# Side-chain changes in a nanobody designed against a bacterial nucleotidyltransferase

The starting design is a 113-residue nanobody (VHH) that rests all three of its binding loops, or CDRs, on a helical surface of a bacterial nucleotidyltransferase. All structures here are models, and binding effects are computed from them rather than measured.

Target sequence: MSIKEIKDKLAKYFSTRPEIKVGYIFGSKAKGEKNRLSDIDVAILIDEKKATKNLSYRYKAKVLTELMGILRTQKVDLVILNESPLFLCFRVIRDGLILYSKDEIKRIRFEVKIMSRYLDRKFYYDRHVNLSLATIAKEGIL

Starting binder sequence: DVQLVESGGGLVQPGGSLRLSCAASESIANINFLAWYRQGPGEQRELVAVILSGGPTFYADSVKGRFTISRDNAKNMVYLLMSNLRPEDTAVYYCNRFSHDPWGQGTQVTVSS

Predicted complex (target, then binder):
Amino acid sequence: MSIKEIKDKLAKYFSTRPEIKVGYIFGSKAKGEKNRLSDIDVAILIDEKKATKNLSYRYKAKVLTELMGILRTQKVDLVILNESPLFLCFRVIRDGLILYSKDEIKRIRFEVKIMSRYLDRKFYYDRHVNLSLATIAKEGIL
Amino acid sequence: DVQLVESGGGLVQPGGSLRLSCAASESIANINFLAWYRQGPGEQRELVAVILSGGPTFYADSVKGRFTISRDNAKNMVYLLMSNLRPEDTAVYYCNRFSHDPWGQGTQVTVSS
Repeated sequence: MSIKEIKDKLAKYFSTRPEIKVGYIFGSKAKGEKNRLSDIDVAILIDEKKATKNLSYRYKAKVLTELMGILRTQKVDLVILNESPLFLCFRVIRDGLILYSKDEIKRIRFEVKIMSRYLDRKFYYDRHVNLSLATIAKEGIL
Repeated sequence: DVQLVESGGGLVQPGGSLRLSCAASESIANINFLAWYRQGPGEQRELVAVILSGGPTFYADSVKGRFTISRDNAKNMVYLLMSNLRPEDTAVYYCNRFSHDPWGQGTQVTVSS
């Protein structure tokens, strides 16, 4: 299944769920890498106000099951960005492909928040590593 | 893969201005993060500025208020407007995505009287 087919199917699905505001695909599939074992990594940003009524352990399982059905594979991972660790959120917004957005203001505010927090931690880490004489051998991640 | 080619560097006096350009080989409309980095003599490469597809920008403290990053998706261009340049801004400047792609050759900026 091509990235275009995945995008089209997922965009239709996201449009039917009012709580889903932004959808991403990320990981190896988002970069067009061919790997027979790679999962389809899907990330969603949901409306937190609406999510308090819908967000439960069953919600994530339901969405994941529906994604598996739509994509006709069990090799699907789902990330809910609202509750994900900073580094995972940063990787999604940096490397991911935006599949769907019904609220561009919410998307931009989220991405700015994640970028700001990541940069604050990156500058803090670099300062401490330099002061402790640790080697920073690989640049360009940020 | 999108290739990014930097240009517009040169020799400039302290307090001067310079605009760097970055031409993309393909559309940048779907690239969320575009950035300028620089590497001074004997230094590690450092992030200078970032622009997101939605318009928000971020700057290193050392250039905040003096540099402006912009993007023109219709022309597939990224720019860095540098003003009030200082000798410590002397570096090779690189345009890149927030990805693990290879770096271009960069463009040299030299600030000297």

Numbering is sequential along each chain and follows no antibody scheme. In CDR1, Asn32 hydrogen-bonds to target Glu111 and the Ile93 backbone, while Phe33 lies against target Arg94 and Met115. In CDR2, Val50, Leu52, Pro56 and Phe58 cover the target's Ile108, Glu111, Val112, Met115, Ser116 and Leu119. In CDR3, Phe98 leans on target Arg94.

## 1. F33L and F58H

In our computational screen, F33L with F58H is predicted to leave binding about unchanged, so the starting design remains the current lead. The binder shifts, with Leu33 exchanging target Met115 for Phe90. Binder His58 gives up target Val112 and Ser116 but hydrogen-bonds to Asp120, so gains and losses may cancel.

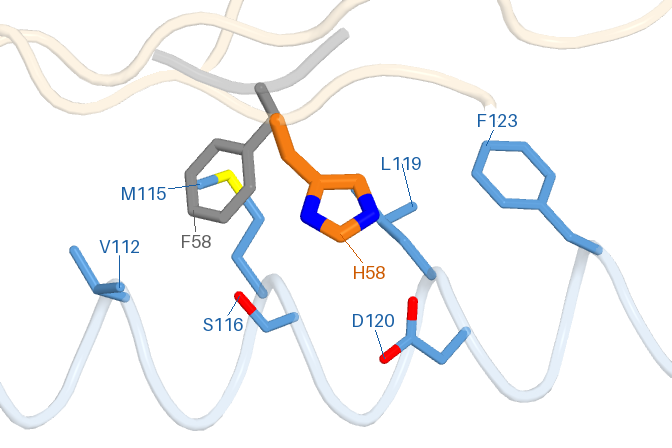
F58H beside target Met115, Leu119 and Asp120, with the old side chain gray, the new one orange and target residues blue. Only one of the repeated predictions is pictured each time, with dashes for its possible hydrogen bonds; the text goes by what most predictions agree on, which may be fewer bonds.

## 2. F33L and F98Y

Grafting F33L and F98Y onto the current lead improves its predicted grip, and both are carried forward. Binder Leu33 keeps the contacts with target Arg94 and Met115, suggesting that a ring is unnecessary here. Binder Tyr98 retains target Arg94 and adds Phe90, a suitable aromatic partner, although neither change can be credited alone.

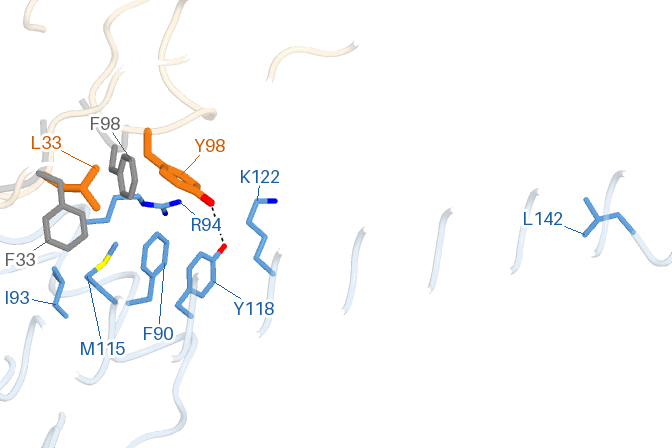
F98Y and F33L near target Phe90, Arg94 and Met115.

## 3. L52G and F58L

Compared with the current lead, L52G with F58L produces far looser predicted binding, and no reliable pose emerges. In the lead, Leu52 covers target Glu111 and Met115, and Phe58 covers target Val112, Met115 and Leu119. Shrinking both probably removes too much nonpolar surface from CDR2.

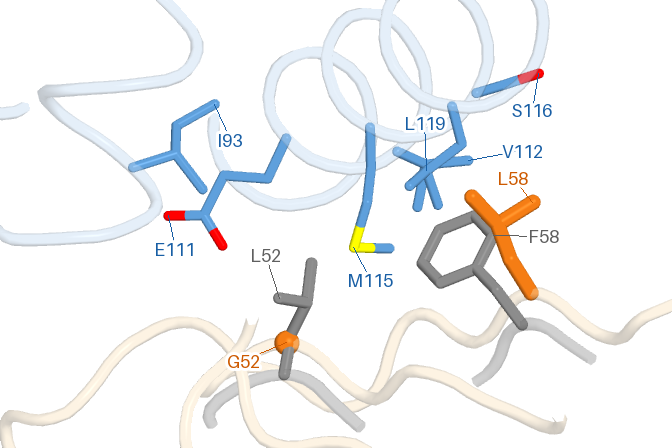
F58L and L52G near target Glu111, Met115 and Leu119.

## 4. S99E

Here is what S99E does to this binder: it raises predicted affinity, and it joins the current lead. In CDR3, Ser99 has no stable partner, whereas Glu99 forms a salt bridge with target Arg94 and both touches and hydrogen-bonds to Tyr118. The longer, acidic side chain appears to exploit a positive charge beyond serine's reach. Elsewhere, binder Asn30 gains target Leu97, while binder Tyr98 leaves target Arg94.

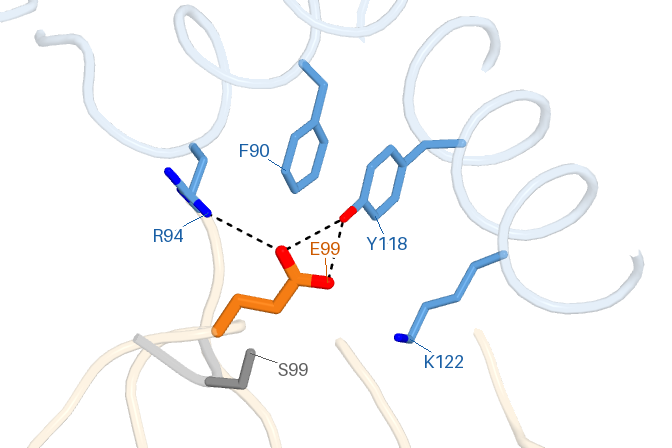
S99E near target Arg94, Tyr118 and Lys122.

## 5. F58L

F58L seems to diminish modelled affinity sharply. Binder Phe58 spans target Val112, Met115, Ser116 and Leu119, but Leu58 reaches only Met115. This isolated change suggests that hydrophobicity is insufficient and that a broad ring is needed to bridge successive helical turns.

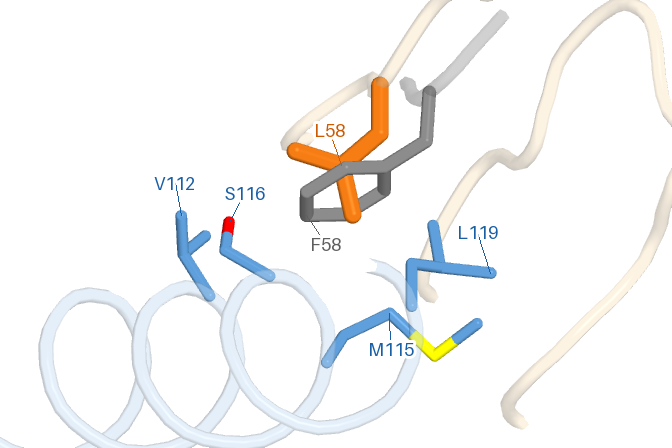
F58L near target Val112, Met115, Ser116 and Leu119.

## 6. G54N, P56R and E99G

Together, G54N, P56R and E99G are predicted to weaken binding greatly, leaving the pose uncertain. Binder Gly99 cannot keep the salt bridge to target Arg94, and Arg56 brings a charge where proline meets the target's nonpolar Ile108 and Val112. Either could be costly, as could enlarging binder Gly54, which grazes target Arg107 and Ile108.

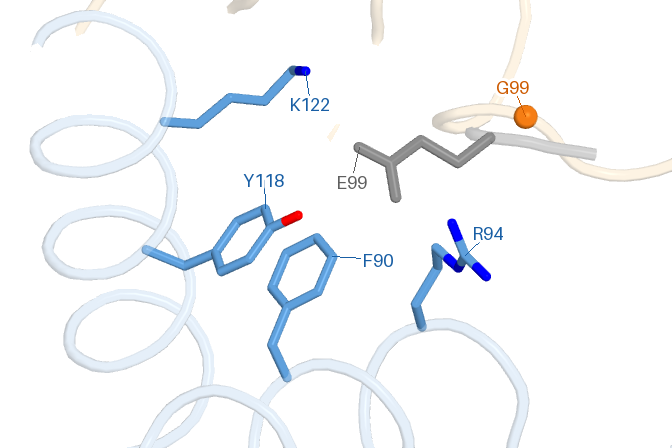
E99G near target Arg94, Tyr118 and Lys122.

## 7. P56D, Y98W and E99V

Adding P56D, Y98W and E99V to the current lead greatly loosens its predicted grip, and the binder cannot be placed with confidence. Binder position 56 again becomes charged beside a nonpolar patch, and position 99 again loses its acid. Binder Trp98 may also crowd the space tyrosine fills against target Phe90, Met115 and Tyr118.

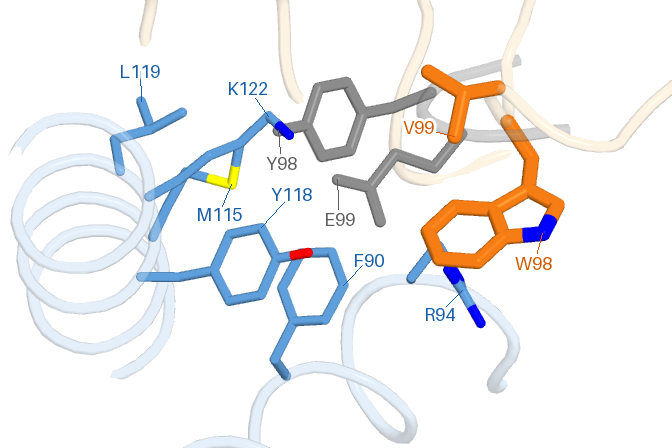
Y98W and E99V, laid onto the earlier design's pose, near target Phe90, Arg94 and Tyr118.

## 8. L52N, G54Q and F58L

Relative to the current lead, L52N, G54Q and F58L produce much looser computed binding, with no dependable pose. F58L is already unfavorable alone. Any further cost from the amides at binder position 52, beside target Glu111, or position 54, near target Ile108, cannot be separated.

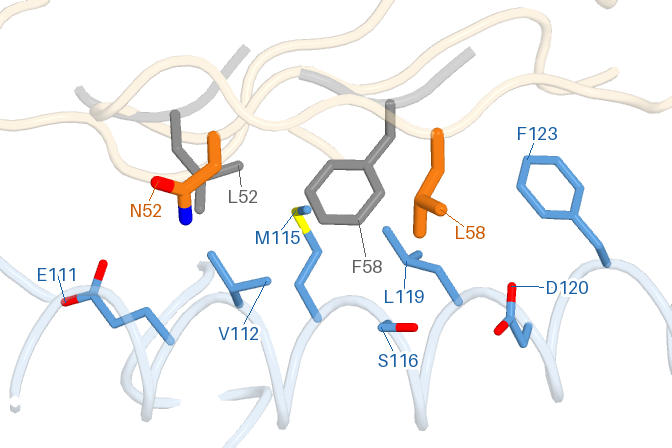
F58L and L52N near target Glu111, Val112 and Met115.

## 9. G54S, T57A and F58Y

Applied to this binder, G54S, T57A and F58Y raise predicted affinity, and all three enter the current lead. Binder Tyr58 keeps target Met115, Ser116 and Leu119, trades Val112 for Asp120 and Phe123, and hydrogen-bonds to the Asp120 side chain and backbone. Binder Ser54 settles against target Ile108, while Ala57 only brushes target Met115.

Framework Leu47 also gains target Phe123, although binder Glu99 loses its hydrogen bond to target Tyr118. A ring with a polar tip plausibly suits this acid-edged hydrophobic patch, but its share of the gain is not isolated.

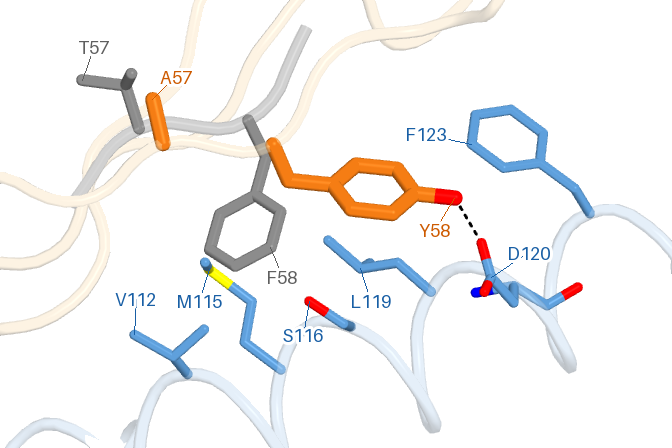
F58Y and T57A near target Met115, Asp120 and Phe123.

## 10. Y58P

Y58P appears to diminish predicted affinity severely, and the pose is unresolved. Proline offers neither the aromatic ring that covers target Met115, Leu119 and Phe123 nor a hydroxyl for target Asp120. It may also distort the binder's backbone.

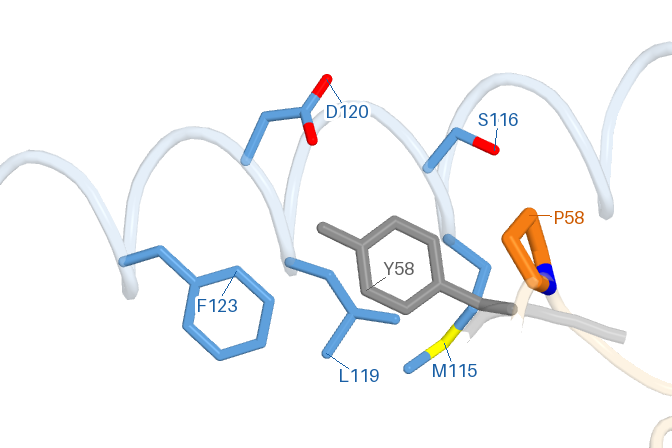
Y58P near target Leu119, Asp120 and Phe123.

## 11. N32Y and Y98K

In our screen, N32Y with Y98K is predicted to weaken binding greatly, yielding no trustworthy pose. Binder Tyr32 probably cannot reproduce asparagine's compact hydrogen bonding to target Ile93 and Glu111. Binder Lys98 puts a flexible cation where a ring lies against target Phe90, Tyr118 and Leu119.

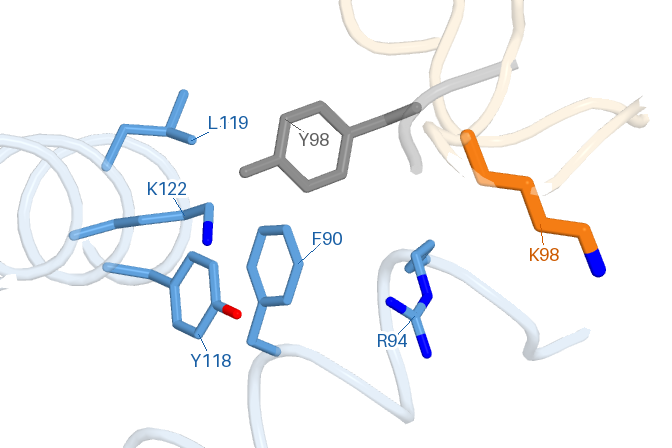
Y98K, laid onto the earlier design's pose, near target Phe90, Tyr118 and Leu119.

## 12. N30F, L33S and Y58F

Grafting N30F, L33S and Y58F onto the current lead sharply loosens its modelled grip. The binder shifts, with Phe30 meeting target Lys7 and Ile98 instead of Leu97, and Ser33 trading target Phe90 for a hydrogen bond to the Ile93 backbone. Binder Phe58 loses target Ser116, Phe123 and the bonds to Asp120. The new contacts apparently do not repay these losses.

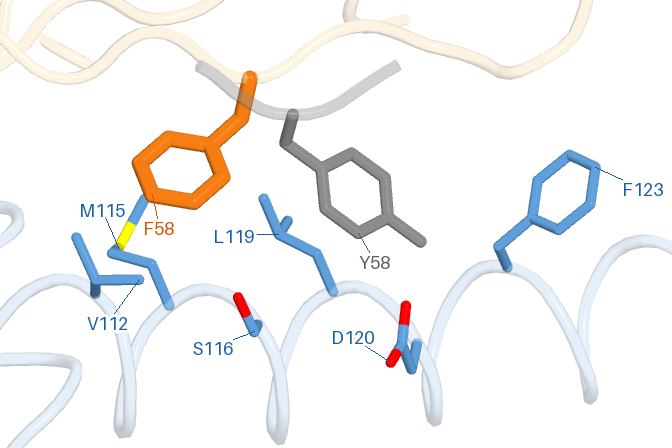
Y58F near target Val112, Leu119 and Asp120.

## 13. N32V and L33Y

Against the current lead, N32V with L33Y produces far looser predicted binding. Binder Val32 exchanges the hydrogen bonds to target Ile93 and Glu111 for contact with Tyr24, Ile93 and Ile98 and a backbone bond to Gly96. Binder Tyr33 swaps target Phe90 for Met115. The pose moves and binder Tyr58 loses its bond to the target Asp120 backbone, suggesting that CDR1 changes can disturb CDR2.

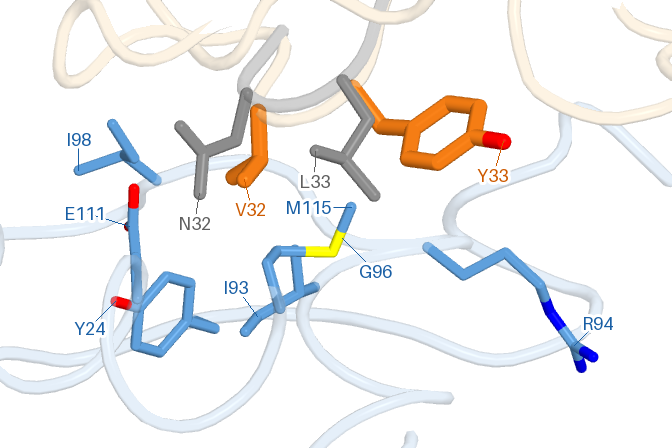
N32V and L33Y near target Ile93, Arg94 and Glu111, with the old binder laid onto the new pose.

## 14. S54Y and Y98Q

Here is what S54Y and Y98Q do: they lower predicted affinity steeply, and no convincing pose remains. Binder Tyr54 may be too large for serine's place against target Ile108. Binder Gln98 lacks the aromatic face that meets target Phe90, Tyr118 and Leu119.

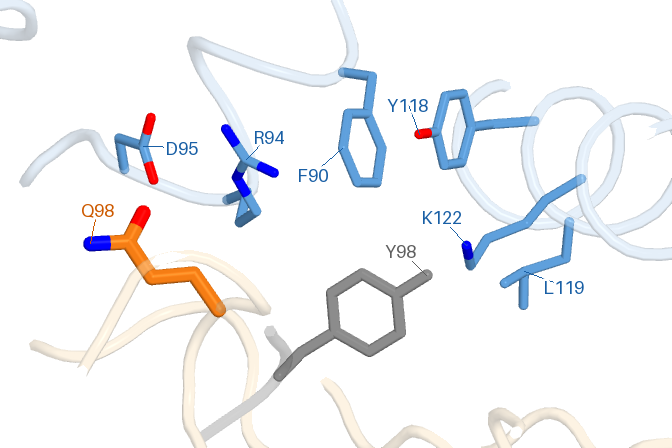
Y98Q near target Phe90, Arg94 and Tyr118.

## 15. N32V and Y98R

N32V with Y98R seems to diminish computed affinity greatly, leaving the binder's placement in doubt. The side chain of binder Val32 cannot hydrogen-bond to target Ile93 or Glu111. Binder Arg98 replaces a ring with positive charge near target Arg94 and Lys122, which may repel it.

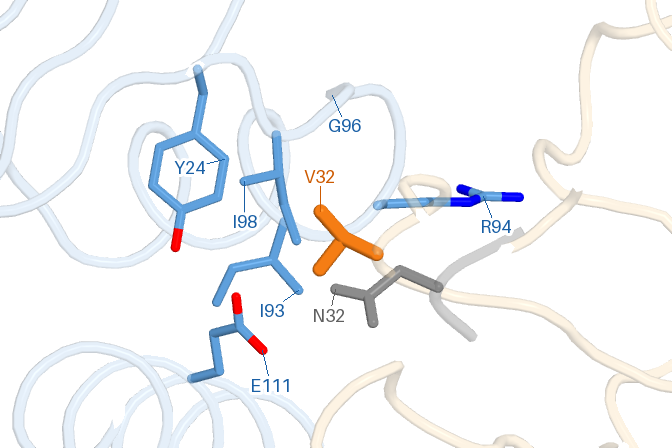
N32V near target Ile93, Gly96 and Glu111.

## 16. V50T and L52F

V50T with L52F is predicted to weaken binding by a wide margin. Binder Val50 sits against target Met115 and Leu119, whereas the more polar Thr50 only skims Met115. Binder Phe52 keeps target Glu111 and Met115 but exchanges Val112 for Ile93. Binder Leu47 loses target Phe123, and binder Tyr58 its bond to the target Asp120 backbone, so added polarity or bulk may unsettle neighboring contacts.

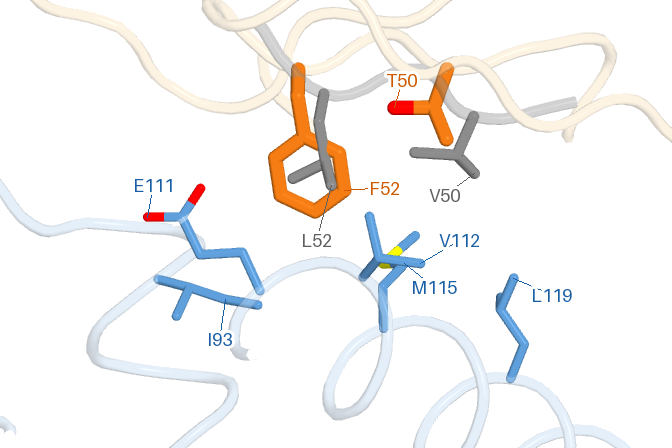
L52F and V50T near target Ile93, Glu111 and Met115.

## 17. Y98Q

Introducing Y98Q alone into the current lead greatly loosens its predicted grip. Binder Gln98 touches target Arg94 instead of Phe90, Tyr118 and Leu119. The binder moves, gaining framework contacts with target Val129 and Asn130 while its Asn30, Val50 and Leu52 each lose a partner. The ring therefore appears to help anchor the whole pose.

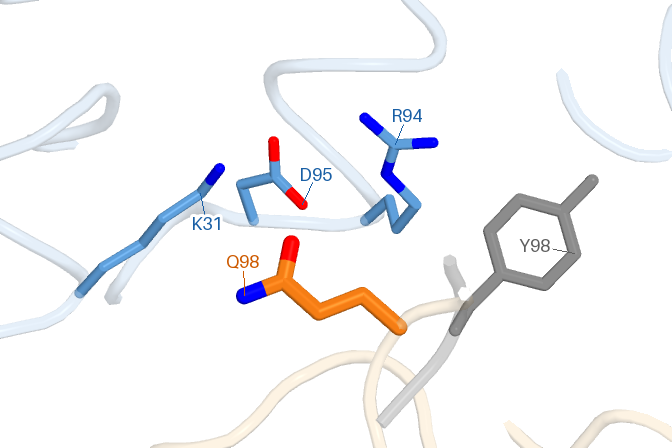
Y98Q near target Lys31, Arg94 and Asp95, with the old binder laid onto the new pose.

## The final design and what the target favors

The best overall is design 9, which carries F33L, G54S, T57A, F58Y, F98Y and S99E. It is predicted to bind far better than the starting design, with a confidently modelled interface.

Final binder sequence: DVQLVESGGGLVQPGGSLRLSCAASESIANINLLAWYRQGPGEQRELVAVILSSGPAYYADSVKGRFTISRDNAKNMVYLLMSNLRPEDTAVYYCNRYEHDPWGQGTQVTVSS

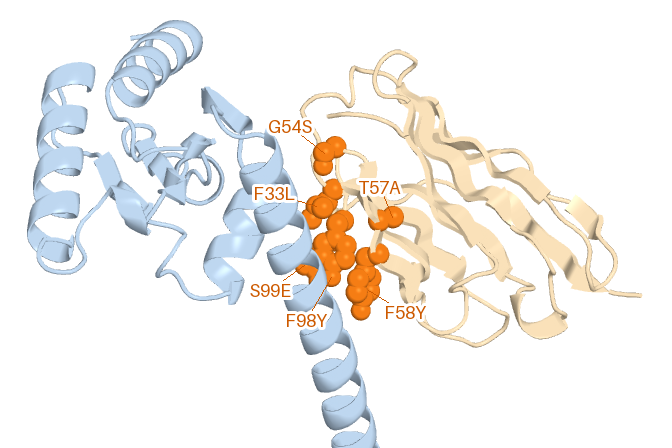
The final complex, with the target pale blue, the binder pale orange and side chains that differ from the start as orange spheres.

The predictions favor two aromatic anchors on the binder, each supported by single changes. Tyr58 covers target Met115, Leu119 and Phe123 while hydrogen-bonding to Asp120, and Tyr98 lies against target Phe90, Tyr118 and Leu119. They also favor an acid at binder position 99, which pairs with target Arg94 and Lys122 in the final model.

Evidence elsewhere comes from combined changes and is less certain. It favors binder Asn32 for hydrogen bonding to target Ile93 and Glu111, medium aliphatic side chains at binder positions 33, 50 and 52, a small residue at 54 and proline at 56. The predictions disfavor designs that lose the aromatic ring at 58 or 98, add charge at 56 or bulk at 54, or alter the size or polarity of the CDR2 residues around target Met115.